# Nanobody variants against a PemK/MazF family toxin

The target is a bacterial toxin of the PemK/MazF family, from a type II toxin-antitoxin system.

Target sequence: MIINPGDFWVADIPFTDGSASKKRPVLVLWLDGQDVIVAAVTSAAPRTPADVSLVDWRTGGLRVPSTVRLSRLDCLEQFLLLFRLGHVSPADAQRLKDVWAAHIKPRF

Starting nanobody, numbered sequentially along the chain: QVQLQESGGGLVQAGGSLRLSCAASGNVSSINPMGWYRQAPGKEREFVAGIVPGYTYLADSVKGRFTISRDNAKNTVYLQMNSLKPEDTAVYYCAAQDKGTAQQYWGQGTQVTVSS

The two are predicted to dock like this:
Amino acid sequence: MIINPGDFWVADIPFTDGSASKKRPVLVLWLDGQDVIVAAVTSAAPRTPADVSLVDWRTGGLRVPSTVRLSRLDCLEQFLLLFRLGHVSPADAQRLKDVWAAHIKPRF
Amino acid sequence: QVQLQESGGGLVQAGGSLRLSCAASGNVSSINPMGWYRQAPGKEREFVAGIVPGYTYLADSVKGRFTISRDNAKNTVYLQMNSLKPEDTAVYYCAAQDKGTAQQYWGQGTQVTVSS
Repeated sequence: MIINPGDFWVADIPFTDGSASKKRPVLVLWLDGQDVIVAAVTSAAPRTPADVSLVDWRTGGLRVPSTVRLSRLDCLEQFLLLFRLGHVSPADAQRLKDVWAAHIKPRF
Repeated sequence: QVQLQESGGGLVQAGGSLRLSCAASGNVSSINPMGWYRQAPGKEREFVAGIVPGYTYLADSVKGRFTISRDNAKNTVYLQMNSLKPEDTAVYYCAAQDKGTAQQYWGQGTQVTVSS
């Protein structure tokens, strides 16, 4: 499978207790060996400075106006990525990079 | 090694229906997920529908009109396409993934043409 940074995928996200999982869209940020680092995608409006409303959500393959939550990261094995939906637009990618650079850093 | 064979494409008038099938053969014991993509002339391939046990996902452009199902005994996935529109005209590709290795497989595609 070819998984690229900037892709949107439906992923199978295990609950923290391992008892079940849920399927939801994610944005692929980078690959780390057999793992993929992803950010959650939600239909909820942005609520924090690390939330980014997508302008081009439809061309990214999402079903509804969507927000990427850069504070909600997961590390998933690649087989948990189920369906490739599309790819982030250049404009949305730039907005995501700007918010990342401004807000996603250790506070120590 | 897995091989995917699509069937059921063709020419249909707008408002009509088609049912696509994709049969998986070969070493199919761990094939999951399966799904459909399409490519219209001059456009990039786009996601249409996907299925895993207990869960289906349909692209926004087709929800309410298309459904996806799978017969595990036959290792066959189906795309029921209702209320077809000219913009649904495309080559439809079946895709499958081996859960264990993440190896992806594609069919050769089947043409769907929706006339107005």

Every structure and binding outcome here is a computed prediction, not a measurement.

## Y57K and L58P

We begin with two CDR2 swaps, Y57K and L58P, and computed binding drops sharply against our reference, the starting nanobody. The binder's Y57 lies against target V10, R63, F83 and L85, while its L58 only grazes R63. The variant has no reliable placement. Lysine may be repelled by R63, and proline may strain the backbone. We keep the reference.

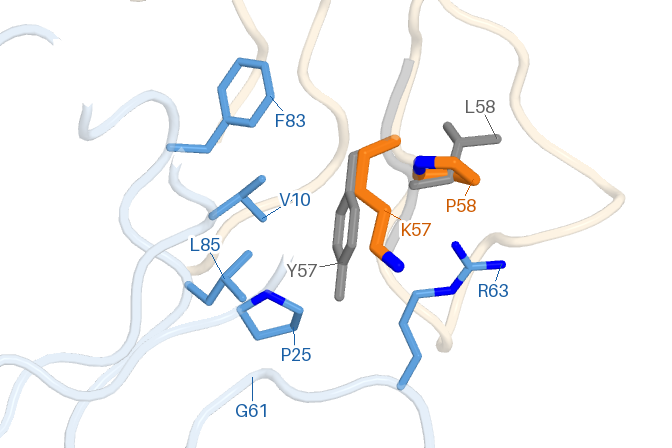
Y57K and L58P on the reference pose near target V10, R63, F83 and L85, with old side chains gray, new ones orange and target residues blue. These views use one predicted model apiece and draw its polar contacts as dashes; the text follows the consensus of the predictions, so the two can differ.

## V52I and Q104I

With V52I in CDR2 and Q104I in CDR3, computed binding goes down. The larger residue at binder position 52 trades target L82 for K23 and F83, while position 104 still touches target M1. Losing L82 may matter, but these contacts don't settle it. Neither swap stays.

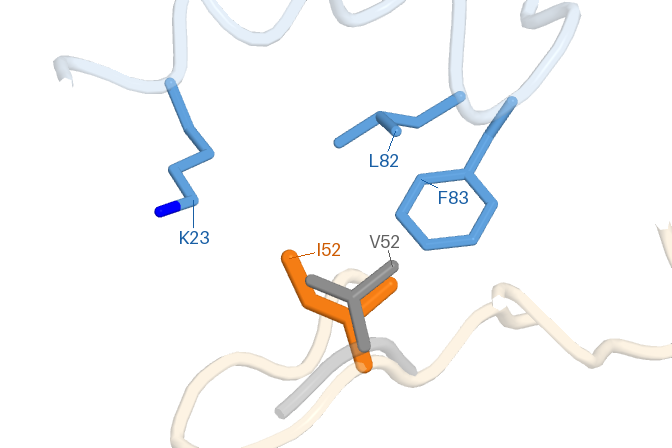
V52I with target K23, L82 and F83.

## Y55K and Q97K

Next come Y55K in CDR2 and Q97K in CDR3, which are computed to be unfavorable. The binder's Y55 rests on target V10, K23 and F83, and its Q97 hydrogen-bonds to the backbone of target L81.

The variant docks differently. Its K55 forms a salt bridge with target D12 and a hydrogen bond with S21, but sits near the positive K23. Its K97 pairs with target D35 and E77. The new charge pairs apparently don't repay the lost contacts, and the reference stands.

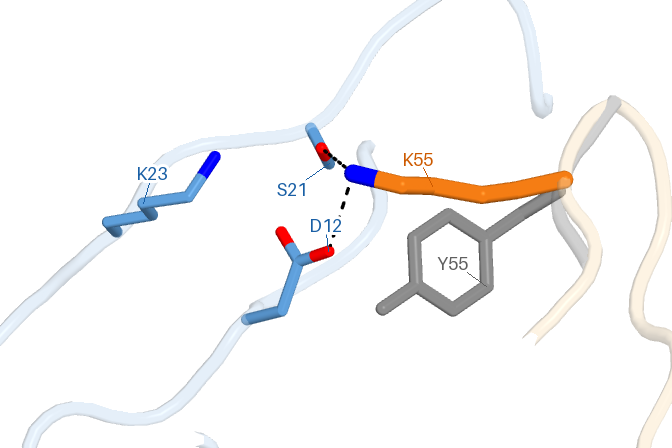
Y55K with target D12, S21 and K23, the old binder overlaid on the new pose.

## G50A and Y57K

Pairing G50A in CDR2 with Y57K sends computed binding far down. The binder's G50 just brushes target F83, so even a methyl group might crowd it. But no dependable pose emerges, and Y57K also appeared in an earlier large drop, so we can't blame alanine. Both are discarded.

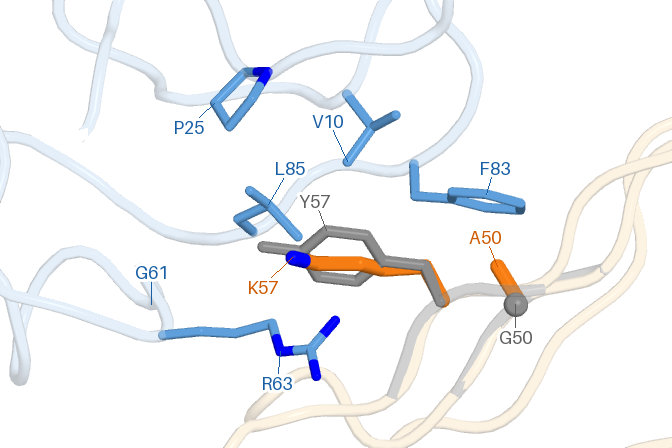
G50A and Y57K on the reference pose, near target V10, R63, F83 and L85.

## Y55Q and Y57V

The combination of Y55Q and Y57V is computed to be strongly unfavorable. Both binder tyrosines lean on target V10 and F83, and without them the model can't place the nanobody convincingly. Polar glutamine and short valine probably leave this hydrophobic patch poorly covered. The tyrosines stay.

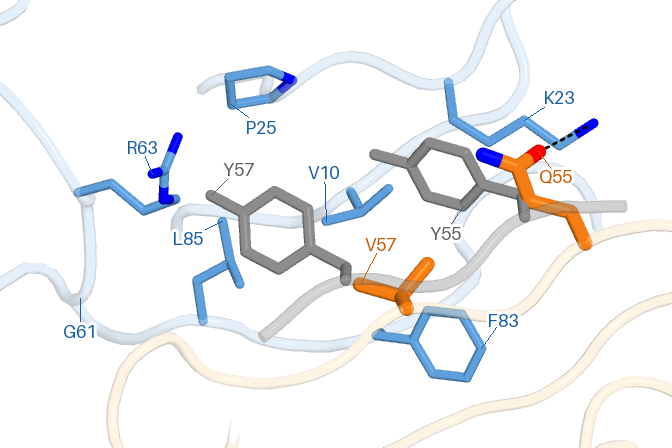
Y55Q and Y57V with target V10, K23, R63, F83 and L85.

## G50E and Y57M

With G50E and Y57M, computed binding again falls steeply, and the pose is uncertain. Methionine keeps binder position 57 hydrophobic, but glutamate brings bulk and charge to where glycine skims target F83. Either could be responsible, and we keep neither.

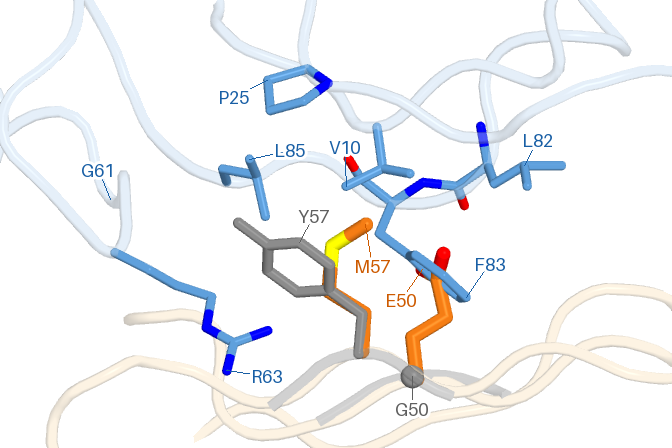
G50E and Y57M on the reference pose, near target V10, R63, L82 and F83.

## Y55F and Q97N

Now we make Y55F and Q97N, and computed binding goes up. The binder's F55 keeps the tyrosine's contacts with target V10, K23 and F83, so the hydroxyl seems dispensable. Its shorter N97 loses the hydrogen bond to the target's L81 backbone and only lightly meets M1, L81 and L82. The contacts don't explain the gain, and neither swap can claim it alone. This variant becomes the reference.

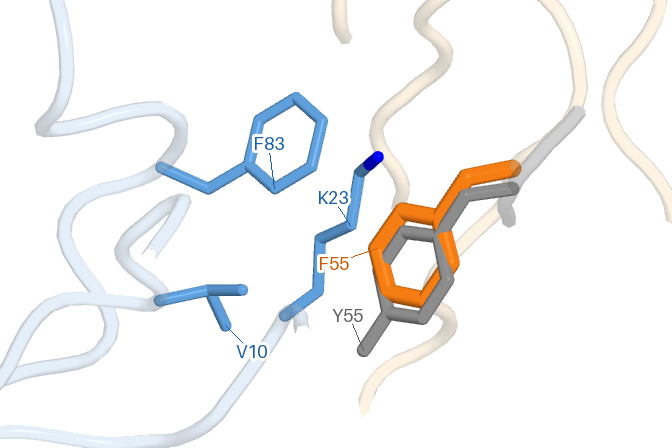
Y55F with target V10, K23 and F83.

## F55V and N97L

At those same positions, F55V and N97L lower computed binding a great deal, leaving no trustworthy pose. Valine probably can't span target V10, K23 and F83 as the ring does. Leucine removes a polar amide beside target M1, L81 and L82. Hydrophobicity alone seems insufficient, and the reference holds.

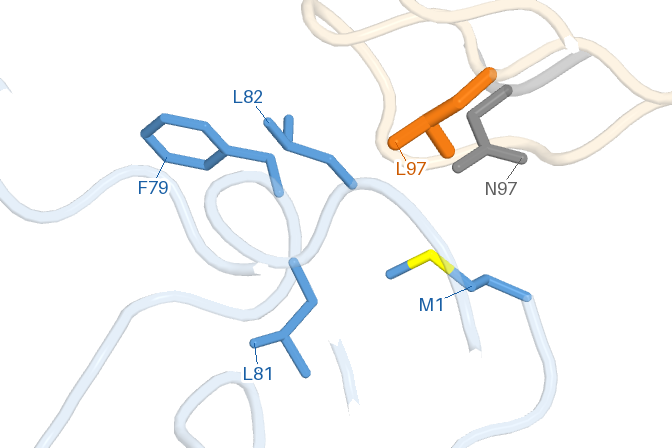
N97L with target M1, F79, L81 and L82.

## F55Y and Y57S

The pair F55Y and Y57S is computed to be highly unfavorable, with no settled pose. Tyrosine at binder position 55 was compatible with the starting interface, so suspicion falls on serine. It is probably too small and polar to replace a ring touching target V10, R63, F83 and L85. Both swaps are dropped.

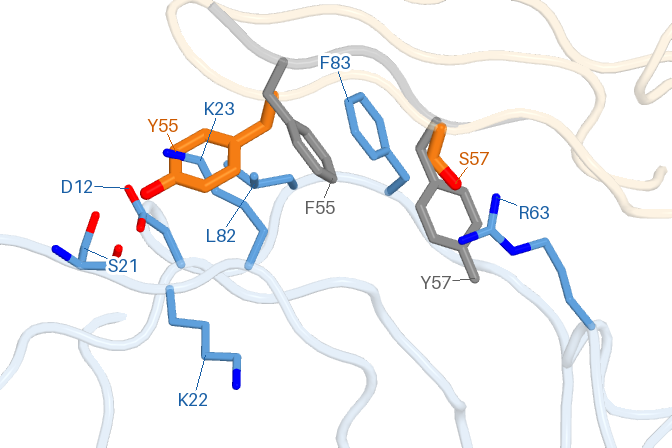
F55Y and Y57S on the reference pose, near target K23, R63, L82 and F83.

## P33A and A102L

Computed binding rises with P33A in CDR1 and A102L in CDR3. Binder position 102 keeps its backbone-to-backbone hydrogen bond with target M1, and leucine now reaches target Q34 and F79 as well. The binder's A33 holds on to target L82 but gives up F83, which the binder's V52 picks up.

The extra surface buried by leucine is a plausible reason, though the swaps aren't tested separately. We carry both forward in the new reference.

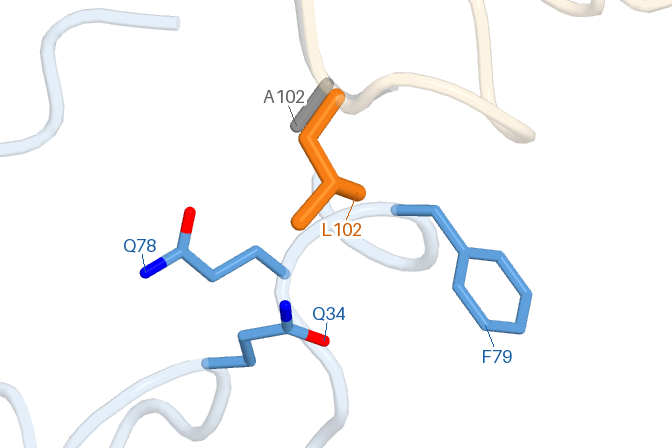
A102L with target Q34, Q78 and F79.

## V52A and Q103K

With V52A and the CDR3 swap Q103K, computed binding holds about level. Alanine only skims target L82 and F83, where valine sits snugly, and binder position 103 grazes target M1 before and after. The valine's contacts may be modest contributors. The reference is unchanged.

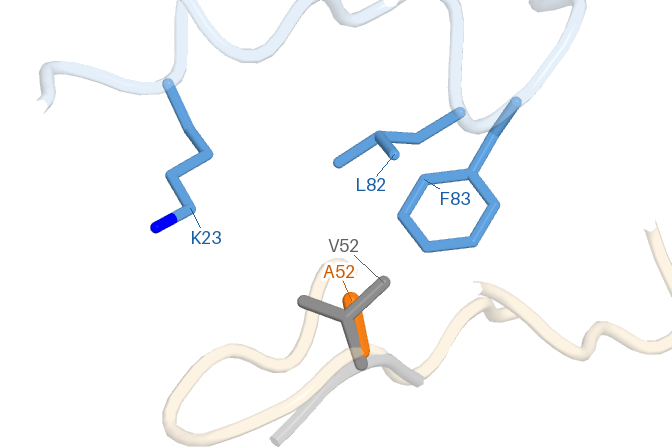
V52A with target K23, L82 and F83.

## G50Y and Y57R

Introducing G50Y and Y57R makes computed binding plunge, and no credible pose remains. In the current reference, the binder's Y57 also hydrogen-bonds to target R63, and arginine would put a like charge there. Tyrosine at binder position 50 may also collide with target F83. We keep neither.

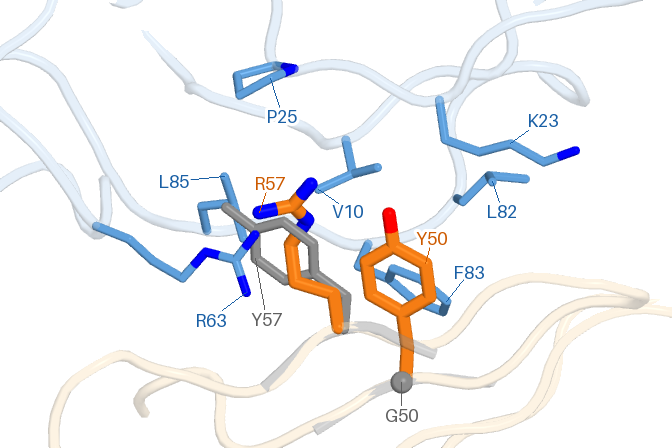
G50Y and Y57R on the reference pose, near target V10, R63, L82 and F83.

## M34F and Y57L

M34F in CDR1 together with Y57L leaves computed binding essentially unchanged. Binder position 34 barely reaches target F83 with either side chain. The binder's L57 retains only target V10, losing R63, F83 and L85, and its F55 slips off V10 and F83.

The contacts don't explain why so much loss is tolerated. Still, position 57 evidently doesn't need a ring in every setting. The reference stays.

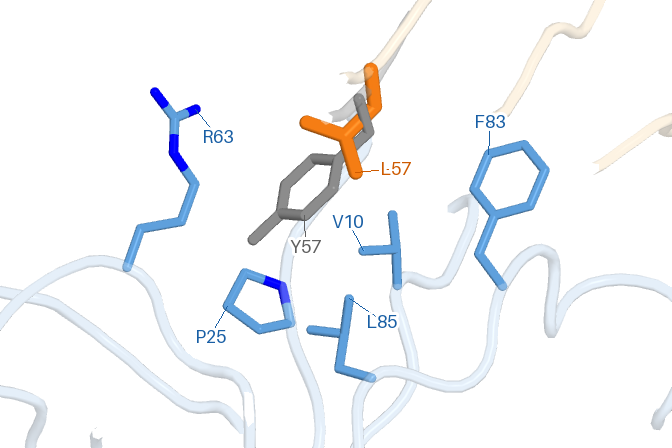
Y57L with target V10, P25, R63, F83 and L85.

## A33V and F55L

For A33V with F55L, computed binding is much lower. The binder's V33 adds target F83 to its L82 contact, but its L55 keeps only target K23, losing V10 and F83. Leucine may cover that patch less well than a flat ring, though valine could share the blame. Both are set aside.

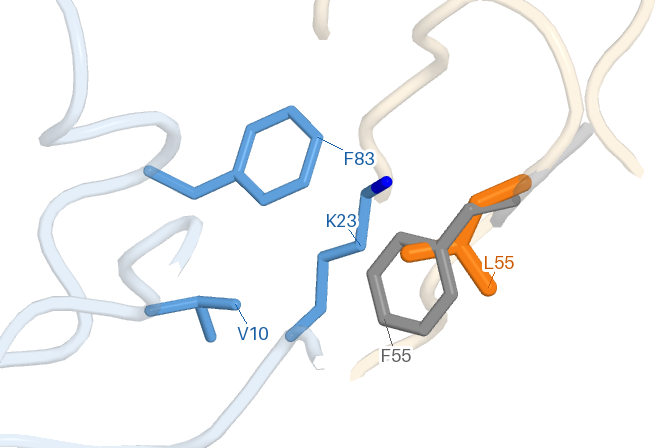
F55L with target V10, K23 and F83.

## Y57N and Q104D

Y57N and Q104D are computed to be very unfavorable, and the nanobody's placement becomes unreliable. Asparagine offers little to the hydrophobic target residues V10, F83 and L85, while aspartate puts a charge where the binder's Q104 meets target M1. We stay with the reference.

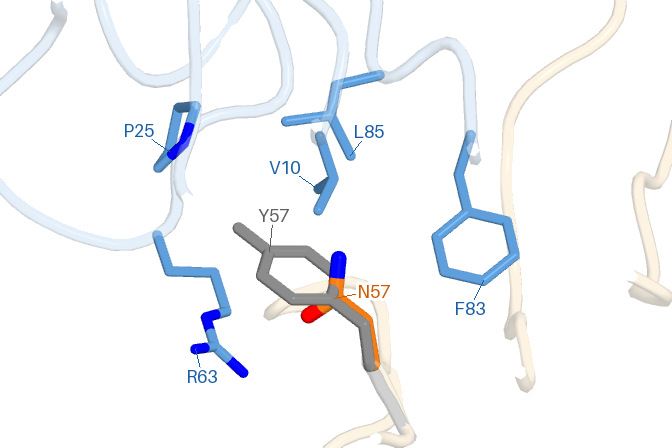
Y57N on the reference pose, near target V10, R63, F83 and L85.

## V52L and Y57R

Down goes computed binding with V52L and Y57R, by a wide margin and without a convincing pose. Leucine adds bulk where the binder's V52 meets target L82 and F83. Arginine again faces target R63, and its recurrence in large drops makes it the likelier cause. Neither is kept.

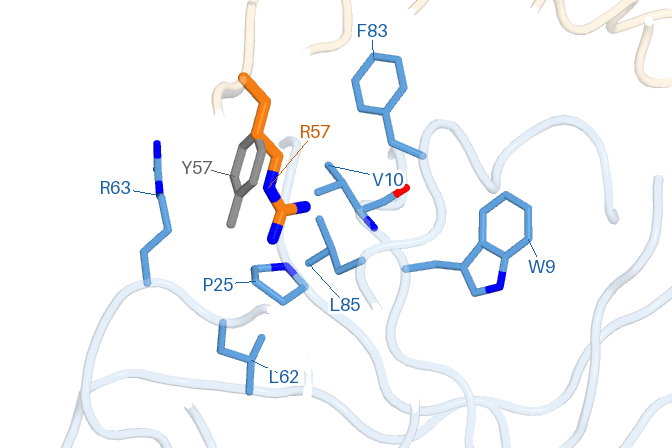
Y57R on the reference pose, near target V10, R63, F83 and L85.

## G50R and L102D

G50R and L102D bring a large fall in computed binding, this time with the binder's Y57 intact. There is no firm pose to inspect. Arginine may not fit beside target F83, and aspartate would forfeit leucine's nonpolar contact with target Q34 and F79. The reference remains.

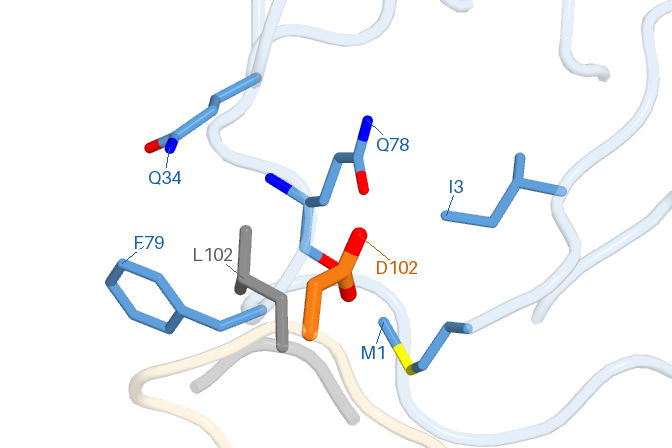
L102D on the reference pose, near target M1, Q34 and F79.

## F55L and Y57F

With F55L and Y57F, computed binding goes down. The binder's L55 again touches only target K23. Its F57 covers target V10, K23 and F83 but loses L85 and R63, hydrogen bond included, and its V52 leaves target L82. The ring at 57 may partly cover for the one missing at 55, at the expense of its own contacts. We keep the reference.

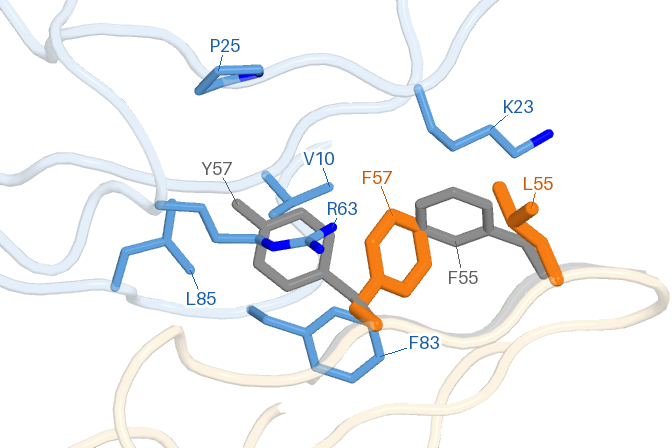
F55L and Y57F with target V10, K23, R63, F83 and L85.

## P33A, Y55F, Q97N and A102L together

The best design carries these four swaps. Its computed binding is far above that of the starting nanobody, and its interface is predicted with confidence.

Final sequence: QVQLQESGGGLVQAGGSLRLSCAASGNVSSINAMGWYRQAPGKEREFVAGIVPGFTYLADSVKGRFTISRDNAKNTVYLQMNSLKPEDTAVYYCAANDKGTLQQYWGQGTQVTVSS

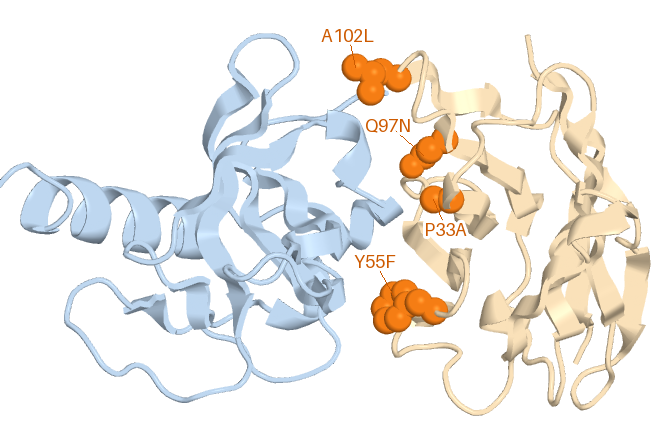
The whole final complex, with the target pale blue, the binder pale orange and side chains that differ from the start as orange spheres.

## What this target wants from a binder

The predictions favor broad, uncharged cover for the target's V10, L82, F83 and L85. Binder F55 and Y57 supply much of it, supported by F47, V52 and A33. A ring is preferred at 55. At 57, tyrosine combines hydrophobic contact with a hydrogen bond to target R63, although leucine is tolerated alongside M34F. Small side chains suit 33 and 52.

On the CDR3 side, the predictions favor leucine at binder position 102, against target Q34 and F79, and a small amide at 97. Binder K99 also rests on target F79, and Q104 on M1. Hydrogen bonds to the target's backbone complete the final interface: binder N32 to F79, Y37 to R84, N97 to L82, and the backbone of L102 to M1.

As for what to avoid, computed binding falls in every variant that puts a charged or small polar residue at binder position 57, removes the ring at 55, replaces G50, enlarges V52, or places aspartate at 102 or 104. Because the swaps always come in pairs, these are patterns in the predictions, and no single swap's effect is established.